Interviewer: One helix of our target, a bacterial class I SAM-dependent methyltransferase, displays a glutamate just a turn from an arginine, and our nanobody sits against it. Both chains are numbered sequentially, without an antibody scheme.

The target is: MYNPDYVKRLFNRMSNSYERMNYITSFGFSIRWRTQFLKPLEESNDEIKVIDLLTGMGETWGAVKRRFPNSTFTALDFSYEMLKYAGHRNQSKFNKEITLIQQDILSNQLPSNHFDIVICAFGLKTFNVEQITVLANETKRILKEGGKFSFIEISKPSNKILKLLYGFYLAQVIPIFGKLLLGNPEEYRMLWRYTDKFENAKIAQRKFDAVGLKTEFISYFFGCATGFYGKKIEG

The starting nanobody is: QWQLVESGGGLVQAGGSLRLSCTASGFIFSEYTMGWYRQTAGNEREWVAFIIVNGRTHYADSVKGRFTISRDNAKNTVYLQMNSLKPEDTAVYYCAAYSTRSRDTSWGQGTPVTVSS

This is the structural model for those sequences.
Amino acid sequence: MYNPDYVKRLFNRMSNSYERMNYITSFGFSIRWRTQFLKPLEESNDEIKVIDLLTGMGETWGAVKRRFPNSTFTALDFSYEMLKYAGHRNQSKFNKEITLIQQDILSNQLPSNHFDIVICAFGLKTFNVEQITVLANETKRILKEGGKFSFIEISKPSNKILKLLYGFYLAQVIPIFGKLLLGNPEEYRMLWRYTDKFENAKIAQRKFDAVGLKTEFISYFFGCATGFYGKKIEG
Amino acid sequence: QWQLVESGGGLVQAGGSLRLSCTASGFIFSEYTMGWYRQTAGNEREWVAFIIVNGRTHYADSVKGRFTISRDNAKNTVYLQMNSLKPEDTAVYYCAAYSTRSRDTSWGQGTPVTVSS
């Protein structure tokens, strides 16, 4: 069931408790993975331009500023409600230094050849295959020559036993916690359905390769999260 | 309820040109990213080009410089101008529409293009 409006409403309803729930139910892996997926990108104290696509409530911002402390940082999301919470985080923890943009990355007005680094944490599963092709082309367009990127997503591991345990946890256990905090466990079950359909980041990686971006696949915690990183080849 | 209808395909000699058209009905065309895909027998559909709602275009490397995608929102039509055609361009060409509001992709029925050597 692919409905961006439903997915948007789902994320908006979850935002009040999302970060606490995610920390508790992931045993801290959500925070760890948001740090780990940046590691293929060299640390830098240079004044560089970084954009976070599908930024949500800004959960990745701390890790980005630790790795790129002098960066000019832009955060983009389509969801007004997510950006409302991100705006509070920006004000309270980042001195309003992060530039927030409400746009759809699939139909955006971002400048070409502008960013040194493009990142996206836990947003890929919301796109179908054709939309990922648009995402790949737009990522290439907004990156400077030699610019770098990293993407990570909750994934379905290939190990049969781990897949069953992880799937049970995401489909049955997490919705119970969602019911206790949000009163509607079905919203968390829909996230598992999208994760199951997504499987892993290899399809998205192939679309990025197909538009001429150089990519490397990476797996976290035995495939419970996967991603890819790489660069726009200098011409 | 809503439909994509391709036209303009046919047989052409190598080095020739064709202009494909895709007319949409039953939706607000100006809100959709439009694309062209192609498919040869036994293979997956291959992306060729797309044009975003703001008019920005992207092309597969295999067609850059030879193919041009354009749109006319008043006519609810997207075009693919194919120049300097090669036998490798022989395929069934499909029009696609996809929206930021939906993960669904709408496809036309395809128009065959044959490039003879």

How should we read the comparisons?

Designer: Every structure and outcome reflects a computed picture of the interface, with nothing measured at the bench.

Interviewer: The first candidate carries I52L, in the binder's CDR2. What happens?

Designer: Ile52 rests against the target's Ser107 and that glutamate, Glu138. With leucine, predicted binding is greatly improved, making this the running best. Leu52 keeps only the Glu138 contact, so contacts don't explain the gain. Branching farther from the backbone may simply fit better.

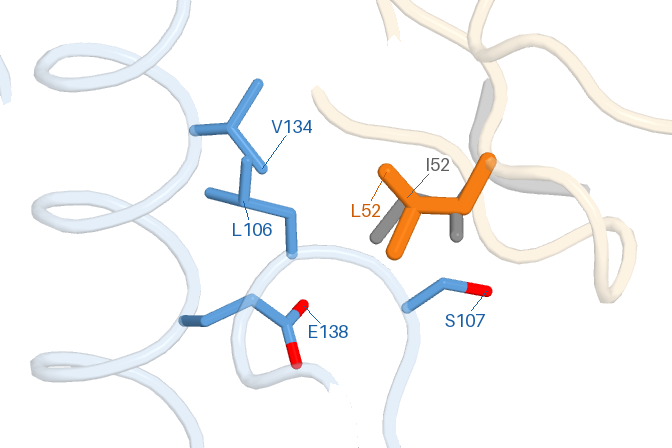
I52L near target Leu106, Ser107, Val134 and Glu138, with the old side chain gray, the new one orange and target residues blue. Each close-up shows one of several predicted models, with close polar atoms joined by dashes; the discussion ignores those that don't recur across predictions.

Interviewer: What about S102V, in CDR3?

Designer: Ser102 hydrogen-bonds through its backbone to target Gln131. Valine underperforms badly in silico, so serine stays. That bond survives, and binder Thr33 gains one to the backbone of target Leu106, but binder Arg103 loses its bond to the backbone of target Phe127. A branched side chain may shift the loop.

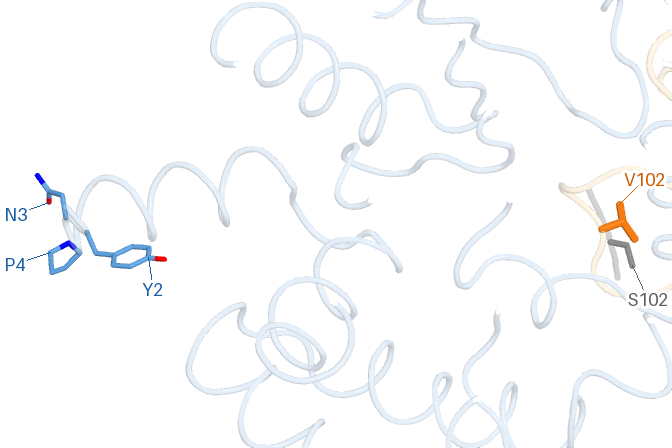
S102V beside target Tyr2, Asn3 and Pro4.

Interviewer: And F50Y, in CDR2?

Designer: Phe50 lies against Thr133, Val134 and Asn137 on the target helix. Adding a hydroxyl is expected to hurt severely. The candidate cannot be placed reliably, so I can only infer that there is little room for a longer side chain.

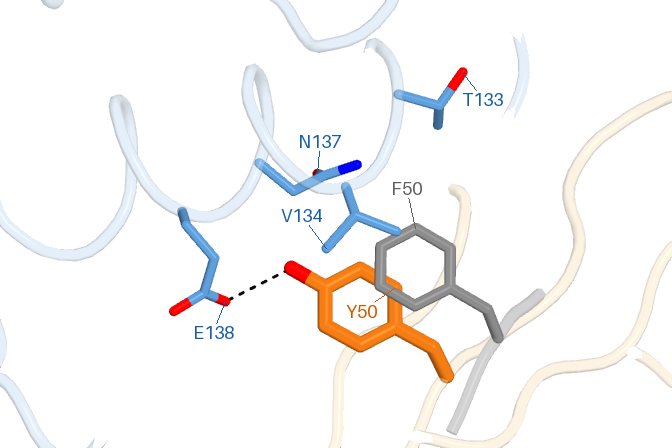
F50Y with target Thr133, Val134, Asn137 and Glu138.

Interviewer: How does T105I fare?

Designer: Thr105, in CDR3, hydrogen-bonds to target Asn128 and Glu130 and also leans on the latter. Predicted binding is sharply reduced, and no dependable arrangement emerges. Isoleucine keeps the branching but lacks the hydroxyl, which these polar partners probably need.

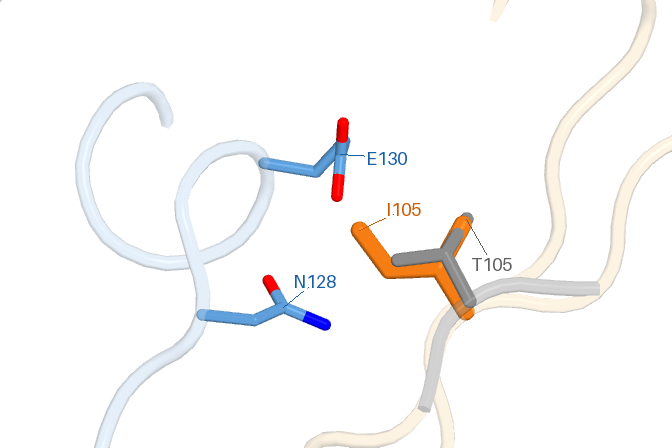
T105I laid onto the earlier design's pose, by target Asn128 and Glu130.

Interviewer: What does Y98G do?

Designer: Tyr98, also in CDR3, covers target Glu130 and Val134. Glycine underperforms by a wide margin in silico. Its placement is uncertain, but removing the side chain plausibly costs packing and loosens the loop.

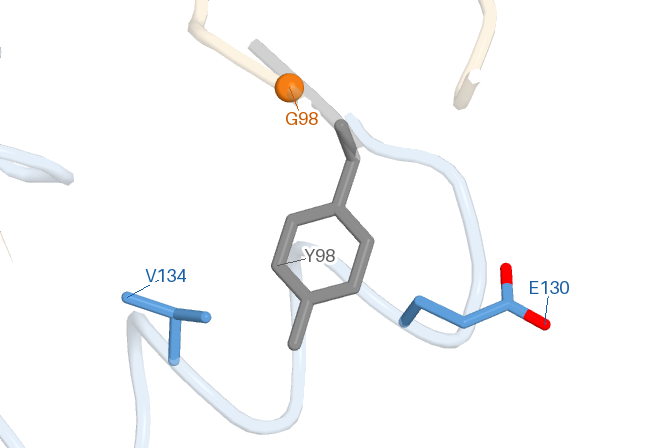
Y98G with target Glu130 and Val134.

Interviewer: Suppose the mutation is S102Y?

Designer: We start again from serine and its backbone bond to target Gln131. Tyrosine is expected to hurt a great deal. It reaches target Pro4, but binder Arg103 loses its hydrogen bonds to target Phe127 and Asn128, and binder Thr105 loses its bond to Glu130. As with valine, extra bulk seems to dislodge the neighbors.

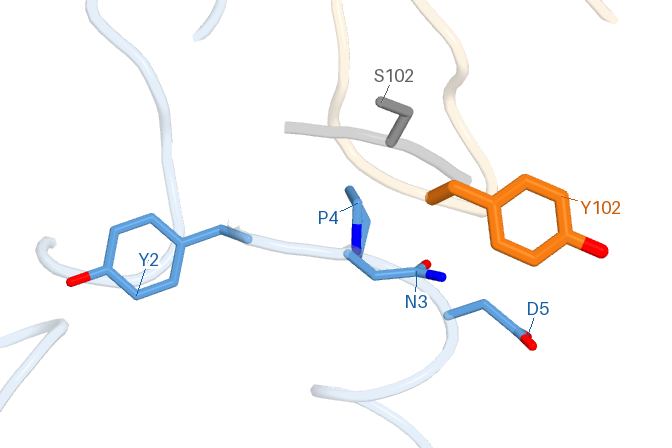
S102Y beside target Tyr2, Asn3, Pro4 and Asp5.

Interviewer: How about F50N?

Designer: This removes the ring lying on target Thr133, Val134 and Asn137. Predicted binding is improved, and F50N joins I52L in the running best. Asn50 only grazes Val134, while binder Leu52 now meets that valine and binder His58 settles against target Glu138. A smaller residue may let CDR2 sit closer, which would also fit the tyrosine result.

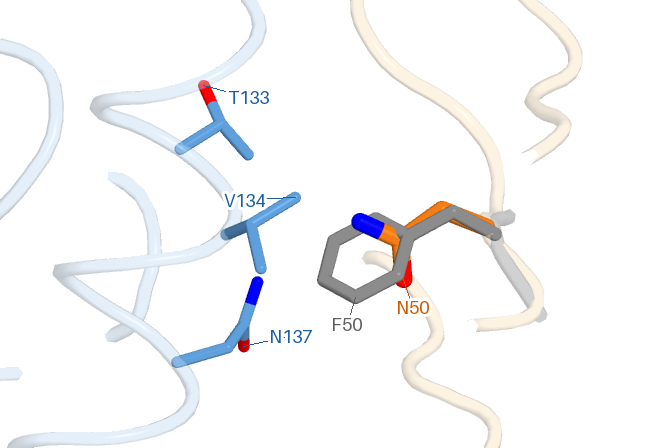
F50N facing target Thr133, Val134 and Asn137.

Interviewer: What comes of R101N, in CDR3?

Designer: Arg101 has no consistent partner on the target. The candidate underperforms in silico, so arginine remains. Asn101 brushes target Asn3 and Pro4, and binder Arg103 gains a hydrogen bond to the backbone of target Thr126. These contacts leave the decline unexplained.

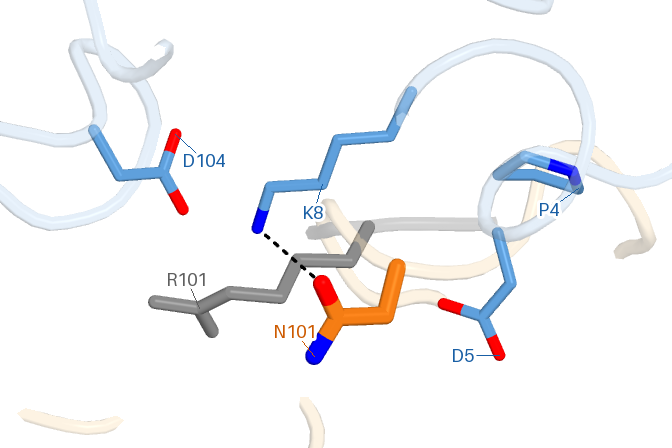
R101N with target Pro4, Asp5, Lys8 and Asp104.

Interviewer: And H58K, in CDR2?

Designer: His58 sits against target Asn137 and Glu138, hydrogen-bonding to the glutamate. With lysine, predicted binding is heavily reduced, and the modelled complex is too uncertain to read. A flexible charged chain probably cannot reproduce a ring's packing and well-aimed hydrogen bond, even beside an acid.

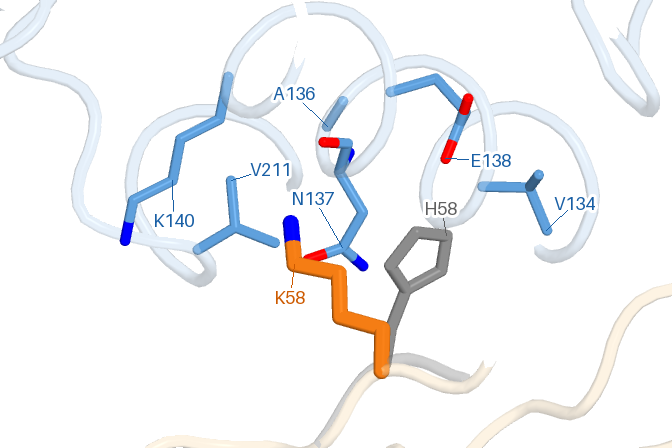
H58K laid onto the earlier design's pose, among target Val134, Ala136, Asn137, Glu138, Lys140 and Val211.

Interviewer: Where does Y98I land?

Designer: It replaces the tyrosine over target Glu130 and Val134. This candidate outperforms the running best in silico and takes its place. Ile98 contacts Glu130 and Gln131, although binder His58 and Thr100 stop packing against target Glu138 and Asp104, respectively. Taken with glycine, this suggests the position needs nonpolar bulk but no ring.

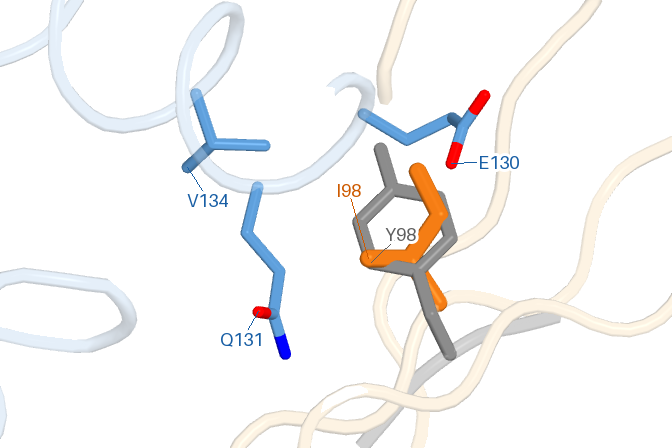
Y98I with target Glu130, Gln131 and Val134.

Interviewer: What about the charge reversal R56E?

Designer: Arg56, in CDR2, forms a salt bridge with target Glu138 and a hydrogen bond to the backbone of Asn108. It lies against both Glu138 and the target's similarly charged Arg141. The reversal is expected to hurt greatly. Glu56 pairs with Arg141, but faces Glu138's negative charge and gives up the backbone bond, while binder Leu52 loses target Val134. The new salt bridge apparently cannot repay those losses.

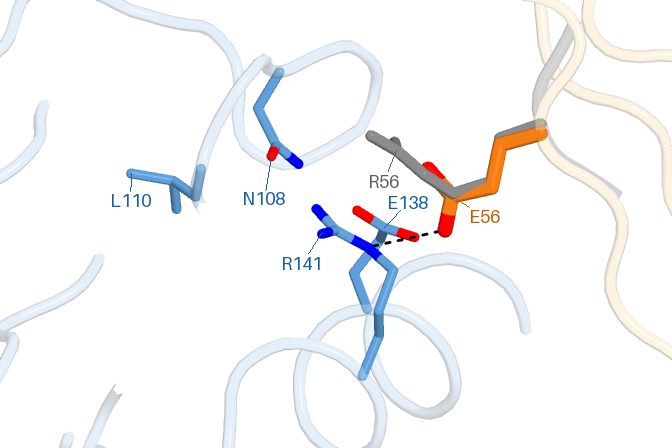
R56E among target Asn108, Leu110, Glu138 and Arg141.

Interviewer: How does H58W compare?

Designer: In the running best, His58 touches target Asn137 and Arg141 and hydrogen-bonds to Glu138. Predicted binding is reduced with tryptophan. It makes the same contacts, so they offer no explanation, though the double ring may be harder to accommodate.

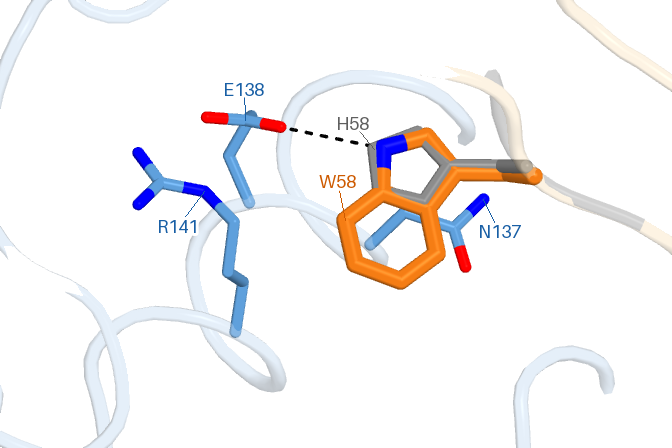
H58W against target Asn137, Glu138 and Arg141.

Interviewer: And H58Y?

Designer: The histidine starts with those same partners. Predicted binding is essentially unchanged, and His58 is retained. Tyr58 rests on target Asn137 and Glu138 and still hydrogen-bonds to the glutamate, so a single ring with a donor seems sufficient.

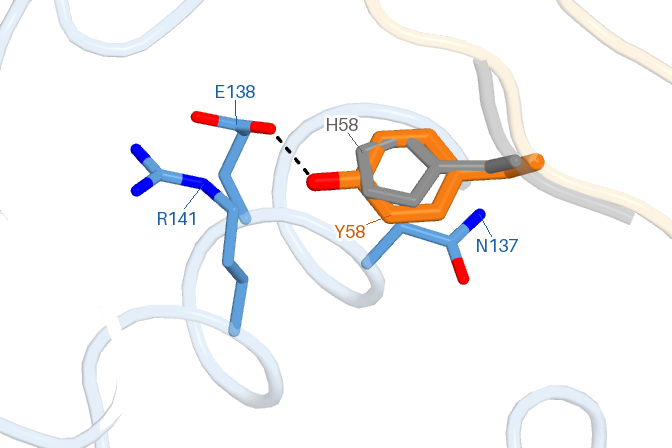
H58Y against target Asn137, Glu138 and Arg141.

Interviewer: What does D104Q do in the binder's CDR3?

Designer: The binder's Asp104 only skims target Asn128 and Gln131. The mutation is expected to make little difference and is not carried forward. Gln104 just reaches Asn128, suggesting a peripheral position where the charge matters little.

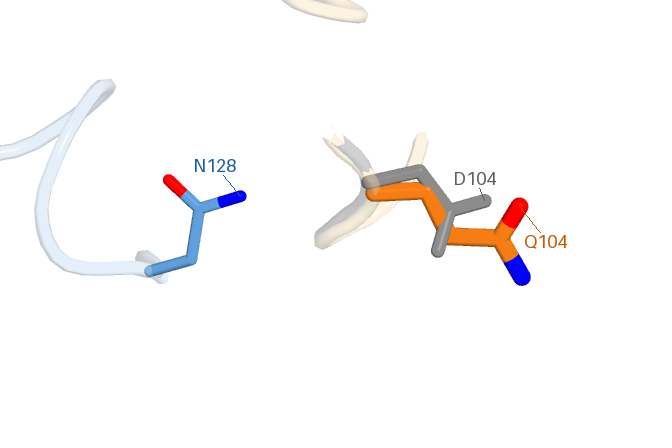
D104Q near target Asn128.

Interviewer: Which candidate is best overall?

Designer: The one combining I52L, F50N and Y98I. It far outperforms the start in silico, and its interface is predicted with confidence.

Its sequence is: QWQLVESGGGLVQAGGSLRLSCTASGFIFSEYTMGWYRQTAGNEREWVANILVNGRTHYADSVKGRFTISRDNAKNTVYLQMNSLKPEDTAVYYCAAISTRSRDTSWGQGTPVTVSS

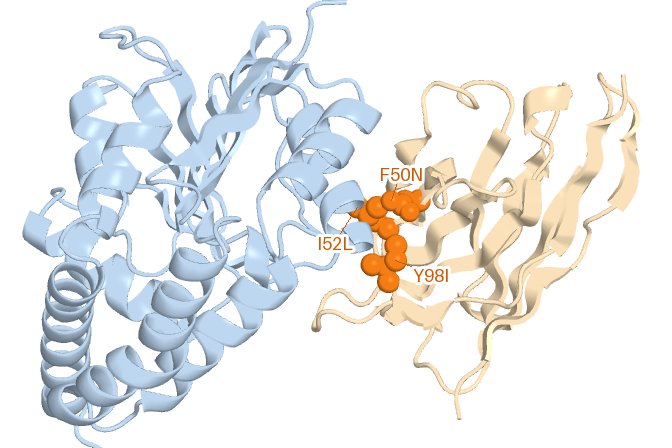
The whole final complex, with the target pale blue, the binder pale orange and side chains that differ from the start as orange spheres.

Interviewer: So what does this target want from a binder?

Designer: Around target Glu138, the predictions favor arginine at binder position 56 for the salt bridge, a single ring that donates a hydrogen bond at 58, leucine at 52, and a smaller residue such as asparagine at 50. Binder Asn54 and Arg56 hold the backbone of target Asn108, while framework Trp47 covers target Thr133 and Asn137.

Around target Glu130, they favor compact nonpolar bulk at binder position 98 and threonine's hydroxyl at 105, with framework Tyr37 and Trp107 packing alongside. The backbones of binder Ser99 and Ser102 bond to target Gln131, and keeping 102 small appears to let binder Arg103 engage target Phe127 and Asn128.

They disfavor aromatic rings at binder position 50, an acid at 56, lysine or tryptophan at 58, glycine at 98, asparagine in place of Arg101, added bulk at 102 and isoleucine at 105.